Student: The target is a DUF924 domain-containing protein from an unclassified Endozoicomonas: MKSFQEVLGFWFEGEPLGNLQMSRWWKKSEAQDQQIRNQFADLPEAIESGECDEWLESAEGRLAAIIVLDQFPRNMFRGDPRSFQYDHTALTISRAGVELGQLDQLTELQQAFFVMPFMHSESLEDQERCVRLFESILGGAGDGYQQYLAGSLDFAVKHRDIVARFGRFPHRNSLLGRESTDEELSFLQQPGSSF

The starting minibinder has 90 residues: SLEDEVREAFEDYARKVAGKPEEDLGTLSVAQLFFLLMRILEESGLSEDDKDEVFDDVLDGLFEVAENAYDKITFEKFFELYEDAVEKVQ

A model of the two together, with the target as the first chain:
Amino acid sequence: MKSFQEVLGFWFEGEPLGNLQMSRWWKKSEAQDQQIRNQFADLPEAIESGECDEWLESAEGRLAAIIVLDQFPRNMFRGDPRSFQYDHTALTISRAGVELGQLDQLTELQQAFFVMPFMHSESLEDQERCVRLFESILGGAGDGYQQYLAGSLDFAVKHRDIVARFGRFPHRNSLLGRESTDEELSFLQQPGSSF
Amino acid sequence: SLEDEVREAFEDYARKVAGKPEEDLGTLSVAQLFFLLMRILEESGLSEDDKDEVFDDVLDGLFEVAENAYDKITFEKFFELYEDAVEKVQ
Repeated sequence: MKSFQEVLGFWFEGEPLGNLQMSRWWKKSEAQDQQIRNQFADLPEAIESGECDEWLESAEGRLAAIIVLDQFPRNMFRGDPRSFQYDHTALTISRAGVELGQLDQLTELQQAFFVMPFMHSESLEDQERCVRLFESILGGAGDGYQQYLAGSLDFAVKHRDIVARFGRFPHRNSLLGRESTDEELSFLQQPGSSF
Repeated sequence: SLEDEVREAFEDYARKVAGKPEEDLGTLSVAQLFFLLMRILEESGLSEDDKDEVFDDVLDGLFEVAENAYDKITFEKFFELYEDAVEKVQ
């Protein structure tokens, strides 16, 4: 089972915002999805079950747990409802870390991933907190990261607006077996309805 | 035209998200273009698979001409990359 240092070494490999990081974080790649499955497949359940609770004692350990629960299932189970199965636990862990003051112990790019579970929540309260968290992260950011984090904040606002309108993400309905309302069906036919 | 639509999106992003003055709307950094590209693709009407392919091609092209996310790219170069990628999926 990989350590939290190995998880962070993988996720933040390369130059900050360089080609490797941006590709790893945002490009769809079956080769990368398989690499994540091969190295980390046992971690989401281990963290969910409490086997890695010592990770939560530090800002970096908690960040690694968040990434394993919030990001890795989206790579390992792409196109499957299991992509979302750990979202609630990731959010619980993230929220507790924010309340413990762990966020300001991390770099700005690490902070963005630390709070990412809020952006994935279908609760308007969590979505509004996500926007406020990104506003704070941007406000404390060094010049080098402001350009990226301004875009991240804009992305958070877009997520919040969808949940404010529908109470959920309509683009997940088909995958989750949820029946869309007429308004959601109309929205889903428009450009910009998914991420 | 596609070029006019993409230019409007580029300049709007430069103005409203990047906070640039009117005389400086012709360039964005790779970090900014990453988010602009996601906006453009969300509104493009392309299939999800085509959006993914265009996204990947344009991002690769940006890092062929830039060393890092802070390097500035002109609208003309961005549109060239975008138009070429869109043509490949259509």

What is the site like?

Tutor: Target helices present hydrophobic Met22, Trp26, Tyr148 and Phe155, along with polar Gln147 and Asp154. Its loops add Leu17, Lys27, Lys28 and Pro191 through Phe195. The binder meets them mainly with helices 2 and 3. All structures and binding outcomes here are predictions, unsupported by experiment.

Student: What happens with binder mutations Gln32 to Ile, Asp60 to Leu and Ala69 to Leu?

Tutor: Predicted binding is greatly reduced. Originally, Gln32 rests against target Gln147, Asp60 forms a salt bridge with target Lys27, and Ala69 touches target Leu17. The variant cannot be placed reliably, so no single mutation can be blamed.

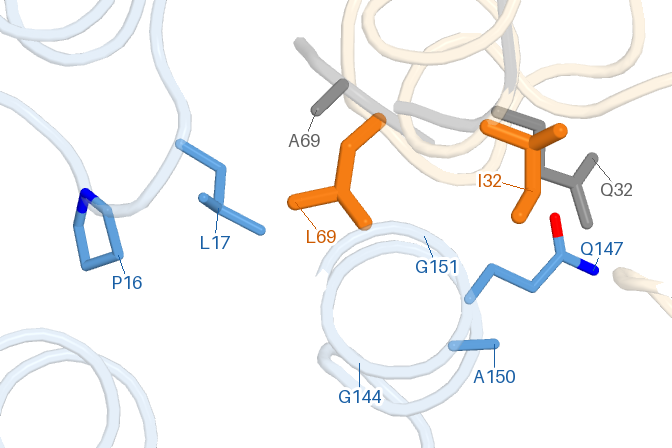
Ala69 to Leu and Gln32 to Ile, with old side chains gray, new ones orange, and target residues, including Leu17 and Gln147, blue. Dashes in these pictures mark polar contacts in a single prediction; some don't hold up in repeat predictions, and the text doesn't count them.

Student: And Phe63 to Thr, in helix 3?

Tutor: That is a large predicted loss. The ring covers target Gly18, Asn19 and Met22, whereas threonine reaches only Asn19, probably leaving this patch underfilled.

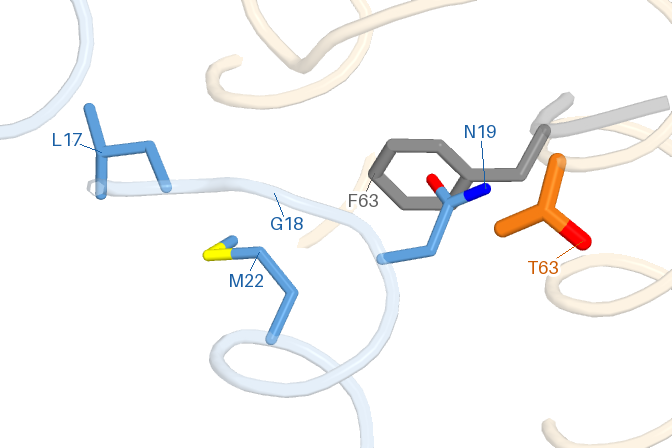
Phe63 to Thr beside target Gly18, Asn19 and Met22.

Student: What about Tyr13 to Leu, in helix 1?

Tutor: It is predicted to weaken binding. Tyrosine only grazes target Gly151, and leucine makes no lasting contact. However, binder Val17 and Arg39 both lose hold of target Asp154, despite a new backbone hydrogen bond from binder Ala69 to target Leu17. The tyrosine may help position its neighbours.

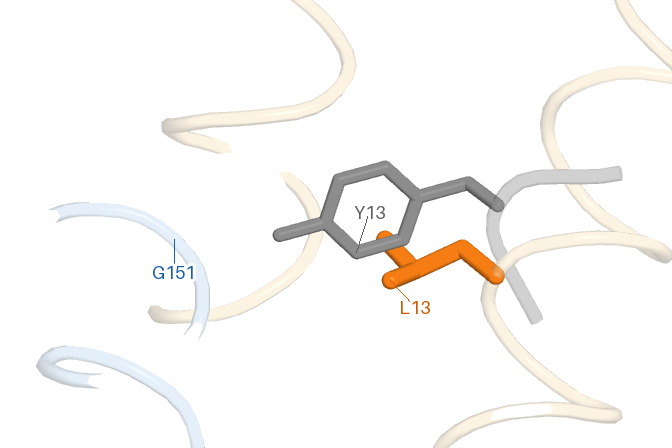
Tyr13 to Leu near target Gly151.

Student: How does Glu43 to Asp fare, in helix 2?

Tutor: Predicted binding is essentially unchanged, so the baseline stays. Both acids lie against target Pro191. Aspartate adds a hydrogen bond to the backbone of target Gly192, without evident benefit.

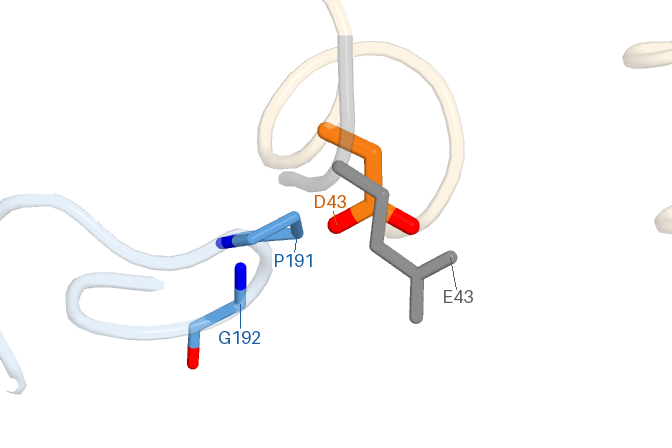
Glu43 to Asp beside target Pro191 and Gly192.

Student: And Glu48 to Arg, in helix 3?

Tutor: It is predicted to be neutral and is not kept. Either residue hydrogen-bonds to target Ser194, and arginine also reaches the backbone of target Phe195. Charge seems to matter little here.

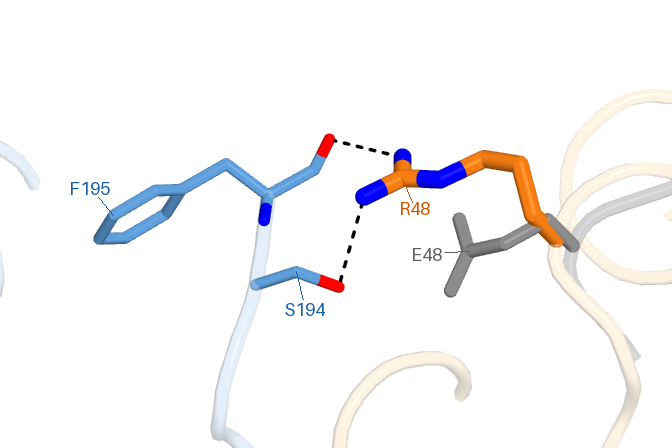
Glu48 to Arg beside target Ser194 and Phe195.

Student: What does Phe34 to Met do, in helix 2?

Tutor: Predicted binding is improved, and this becomes the baseline. Methionine keeps the ring's contacts with target Met22 and Trp26 but gives up Tyr148. Binder Phe35 and Met38 now also reach Trp26, and binder Ala69 makes a backbone hydrogen bond with target Leu17. A flexible hydrophobic chain may let its neighbours settle around the tryptophan.

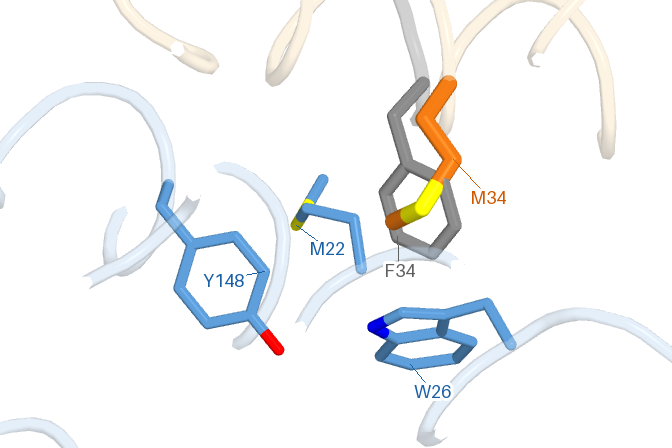
Phe34 to Met among target Met22, Trp26 and Tyr148.

Student: What about Glu42 to Leu, Phe55 to Trp and Phe63 to Ser together?

Tutor: The variant is far inferior by the score. Position 42 loses its packing and backbone hydrogen bond with target Gly192. Trp55 stays on target Trp26 and bonds to its backbone, but leaves Lys27. Ser63 retains only target Asn19. New contacts elsewhere, with target Tyr148, Lys158 and Asn19, do not compensate. The threonine trial makes Ser63 a suspect, though its effect is not isolated.

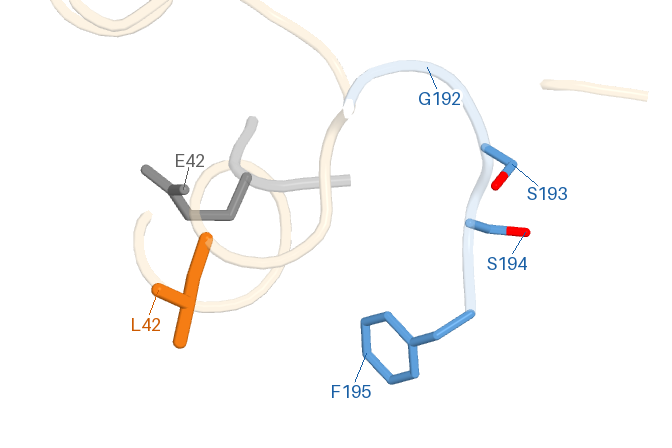
Glu42 to Leu beside target Gly192 through Phe195.

Student: And Ser29 to Thr, in strand 1?

Tutor: It is predicted to be deleterious. Serine hydrogen-bonds to target Gln147, which threonine hardly reaches. Both carry a hydroxyl, so the extra methyl group may spoil its orientation.

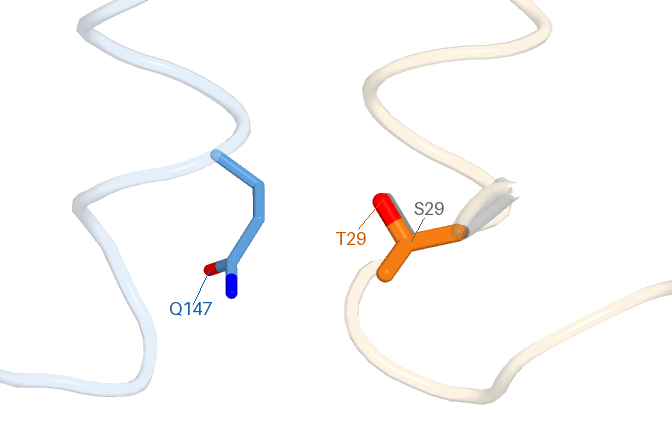
Ser29 to Thr beside target Gln147.

Student: How about Glu48 to Ile, Asp60 to Gly and Lys72 to Arg?

Tutor: Predicted binding is reduced. Positions 48 and 72 merely brush target Ser194 and Gln147, respectively, before and after. Gly60 loses the salt bridge to target Lys27, and binder Phe55 also parts from that lysine. Removing the acid is the likeliest cause, and glycine can destabilize a helix, but the three effects are not separated.

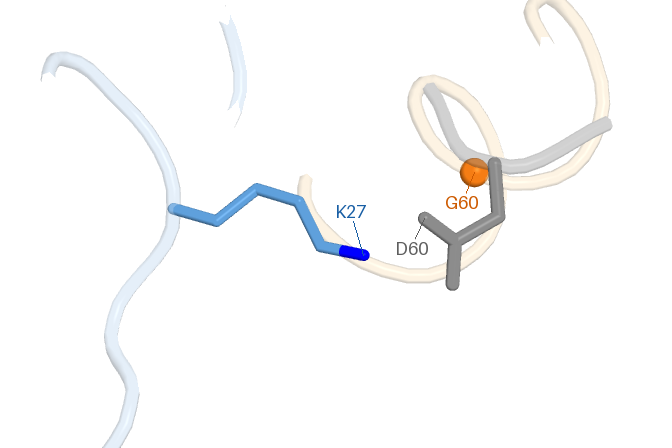
Asp60 to Gly beside target Lys27.

Student: What follows from Ala31 to Arg, Glu43 to Arg and Tyr70 to Arg?

Tutor: A large predicted loss. In the baseline, Ala31 sits against target Tyr148, Glu43 meets target Pro191, and Tyr70 skims target Gly144 and Gln147. The variant has no dependable bound arrangement. Arginine may be too bulky for alanine's space, but that is conjecture.

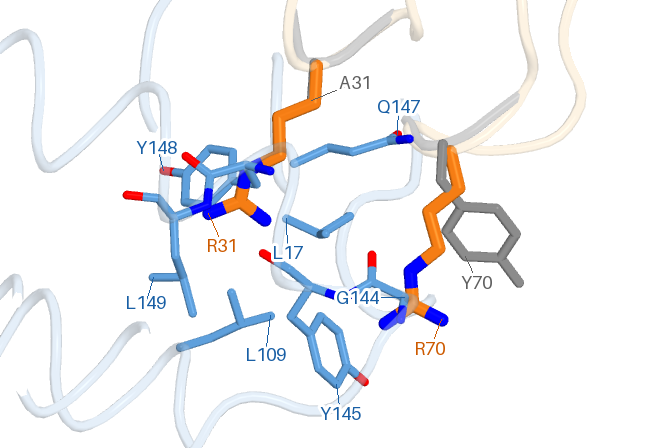
Ala31 to Arg and Tyr70 to Arg, laid onto the baseline's pose near target Gly144, Gln147 and Tyr148.

Student: And Ser29 to Thr, Met34 to Phe and Glu42 to Gln?

Tutor: Together they are predicted to weaken binding greatly. Thr29 again loses the hydrogen bond to target Gln147. Phe34 regains target Tyr148, but its neighbours leave target Trp26, and the backbone bond to target Leu17 disappears. Gln42 keeps the backbone bond to target Gly192 without the packing. The first two mutations are each unfavourable in single comparisons, so glutamine's share is unclear.

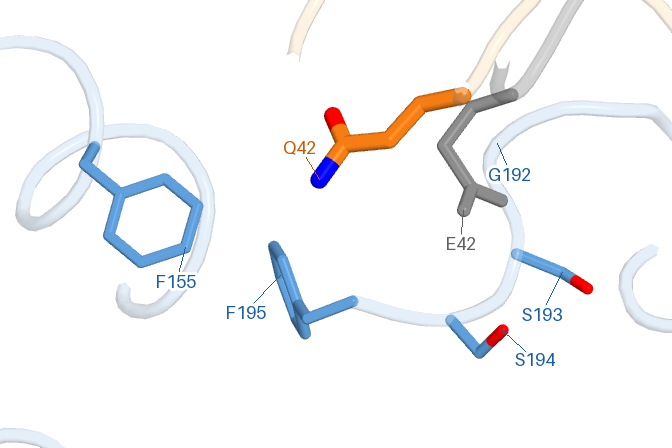
Glu42 to Gln near target Phe155, Gly192 and Ser194.

Student: How does Phe63 to Leu compare?

Tutor: It is inferior by the score. Leucine retains target Asn19 and Met22 and adds a backbone hydrogen bond to Asn19, but misses Gly18. Binder Phe55 also loses target Lys27, and new contacts with target Ser194, Lys27 and Lys28 do not make up the difference. Leucine seems to replace only part of the ring's surface.

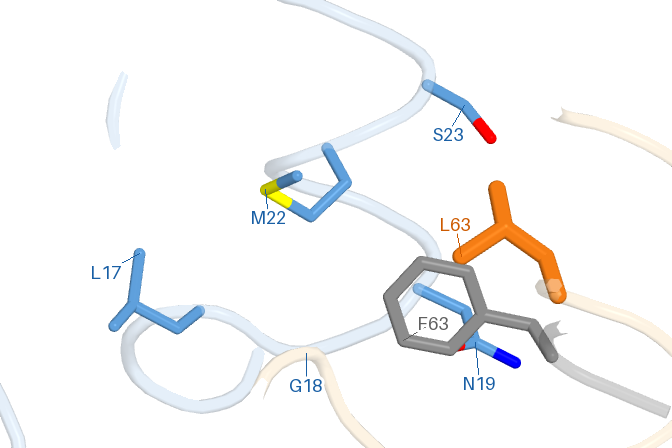
Phe63 to Leu beside target Gly18, Asn19 and Met22.

Student: What about Val17 to Arg, Ala31 to Met and Lys72 to Ile?

Tutor: Predicted binding is sharply reduced. Arg17 trades packing against target Asp154 for a salt bridge, Met31 extends beyond target Tyr148 to Leu17, Met22 and Gln147, and position 72 loses its faint contact. Meanwhile, binder Phe35, Phe55 and Ala69 lose target Ser152, Lys27 and Met22, respectively. Methionine may wedge the surfaces apart, though it is not tested alone.

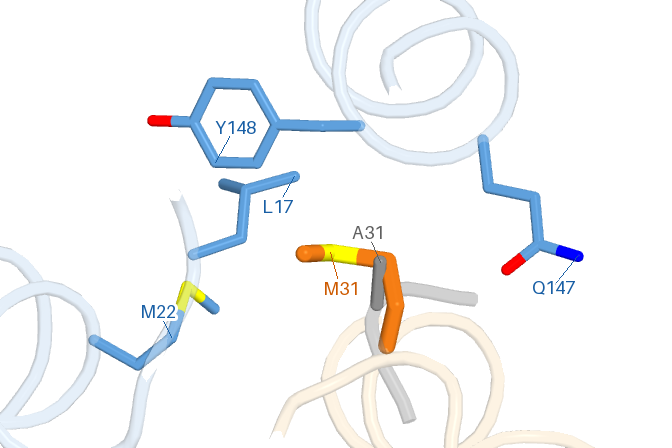
Ala31 to Met among target Leu17, Met22, Gln147 and Tyr148.

Student: And Phe63 to Gly?

Tutor: It is predicted to be strongly deleterious. All the ring's packing disappears, and binder Phe55 leaves target Lys27. Backbone hydrogen bonds from binder Gly63 and Ala66 to target Asn19 apparently cannot replace that hydrophobic cover.

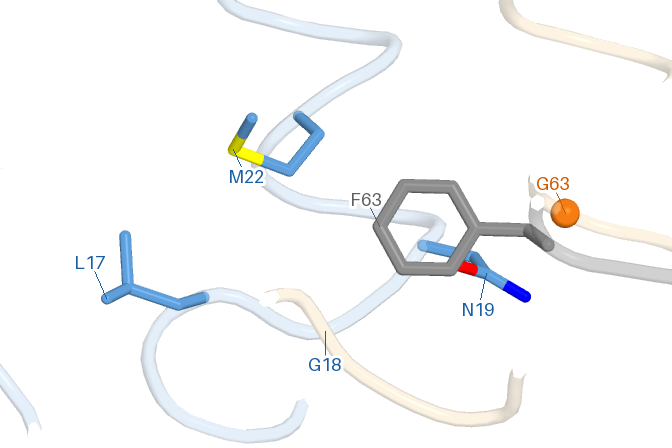
Phe63 to Gly beside target Gly18, Asn19 and Met22.

Student: What happens with Lys16 to Arg, Asp56 to Asn and Tyr70 to Asn?

Tutor: That is a predicted gain, and all three join the baseline. In helix 1, Arg16 forms a salt bridge with target Asp154, where lysine has no stable contact. Asn56 stays against target Lys27 and adds a hydrogen bond to the backbone of Lys28. In the loop, Asn70 replaces a glancing contact with a hydrogen bond to the backbone of target Gly144, while binder Asn68 engages target Pro16 and Leu17. Asparagine's amide suits exposed backbone groups, but the credit belongs to the set.

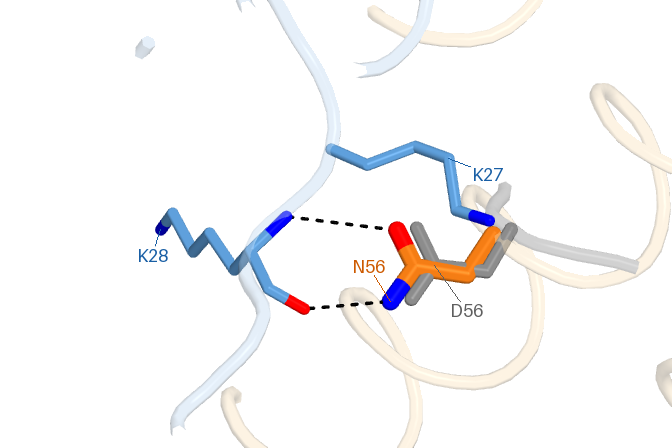
Asp56 to Asn beside target Lys27 and Lys28.

Student: And Ser29 to Thr, Phe55 to Lys and Ala69 to Phe?

Tutor: Predicted binding is greatly reduced. Thr29 loses its hydrogen bond to target Gln147, although binder Gln32 gains one. Lys55 bonds to the backbone of target Trp26 but gives up packing against Trp26 and Lys27. Phe69 still touches target Leu17, yet loses the backbone bond there and its contact with Met22, and binder Asn68 disengages. Each mutation could contribute.

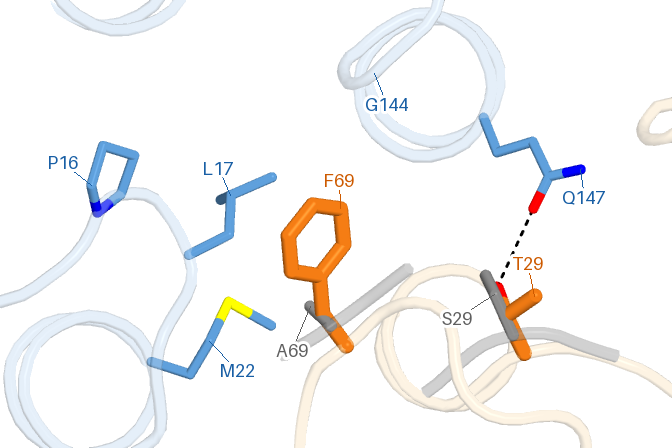
Ala69 to Phe and Ser29 to Thr near target Leu17, Met22 and Gln147.

Student: Which design ranks highest overall?

Tutor: The one with Lys16 to Arg, Phe34 to Met, Asp56 to Asn and Tyr70 to Asn. It is far superior to the start by the score, with a confidently predicted interface: SLEDEVREAFEDYARRVAGKPEEDLGTLSVAQLMFLLMRILEESGLSEDDKDEVFNDVLDGLFEVAENANDKITFEKFFELYEDAVEKVQ

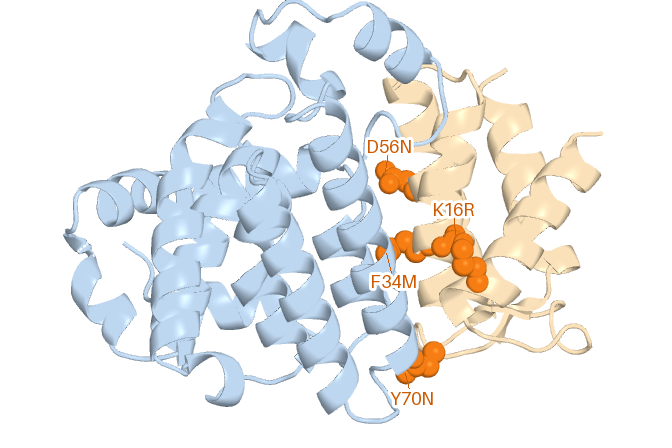
The final complex, with the target pale blue, the binder pale orange, and side chains that differ from the start as orange spheres.

Student: So what does this target want from a binder?

Tutor: The predictions favor a hydrophobic centre: flexible Met34 with Phe35, Met38 and Phe55 around target Trp26, and Phe63 over target Gly18, Asn19 and Met22. They also favor Ser29 for bonding to target Gln147, and Tyr13, possibly as a support.

Combined mutations suggest, less firmly, Arg16 facing target Asp154, Asp60 facing target Lys27, and asparagines at 56 and 70 meeting the target's backbone. Binder positions 43 and 48 tolerate the single mutations tried.

The predictions argue against shrinking binder position 63 or branching position 29 and, more tentatively, against enlarging Ala31 or Ala69 or replacing Phe55.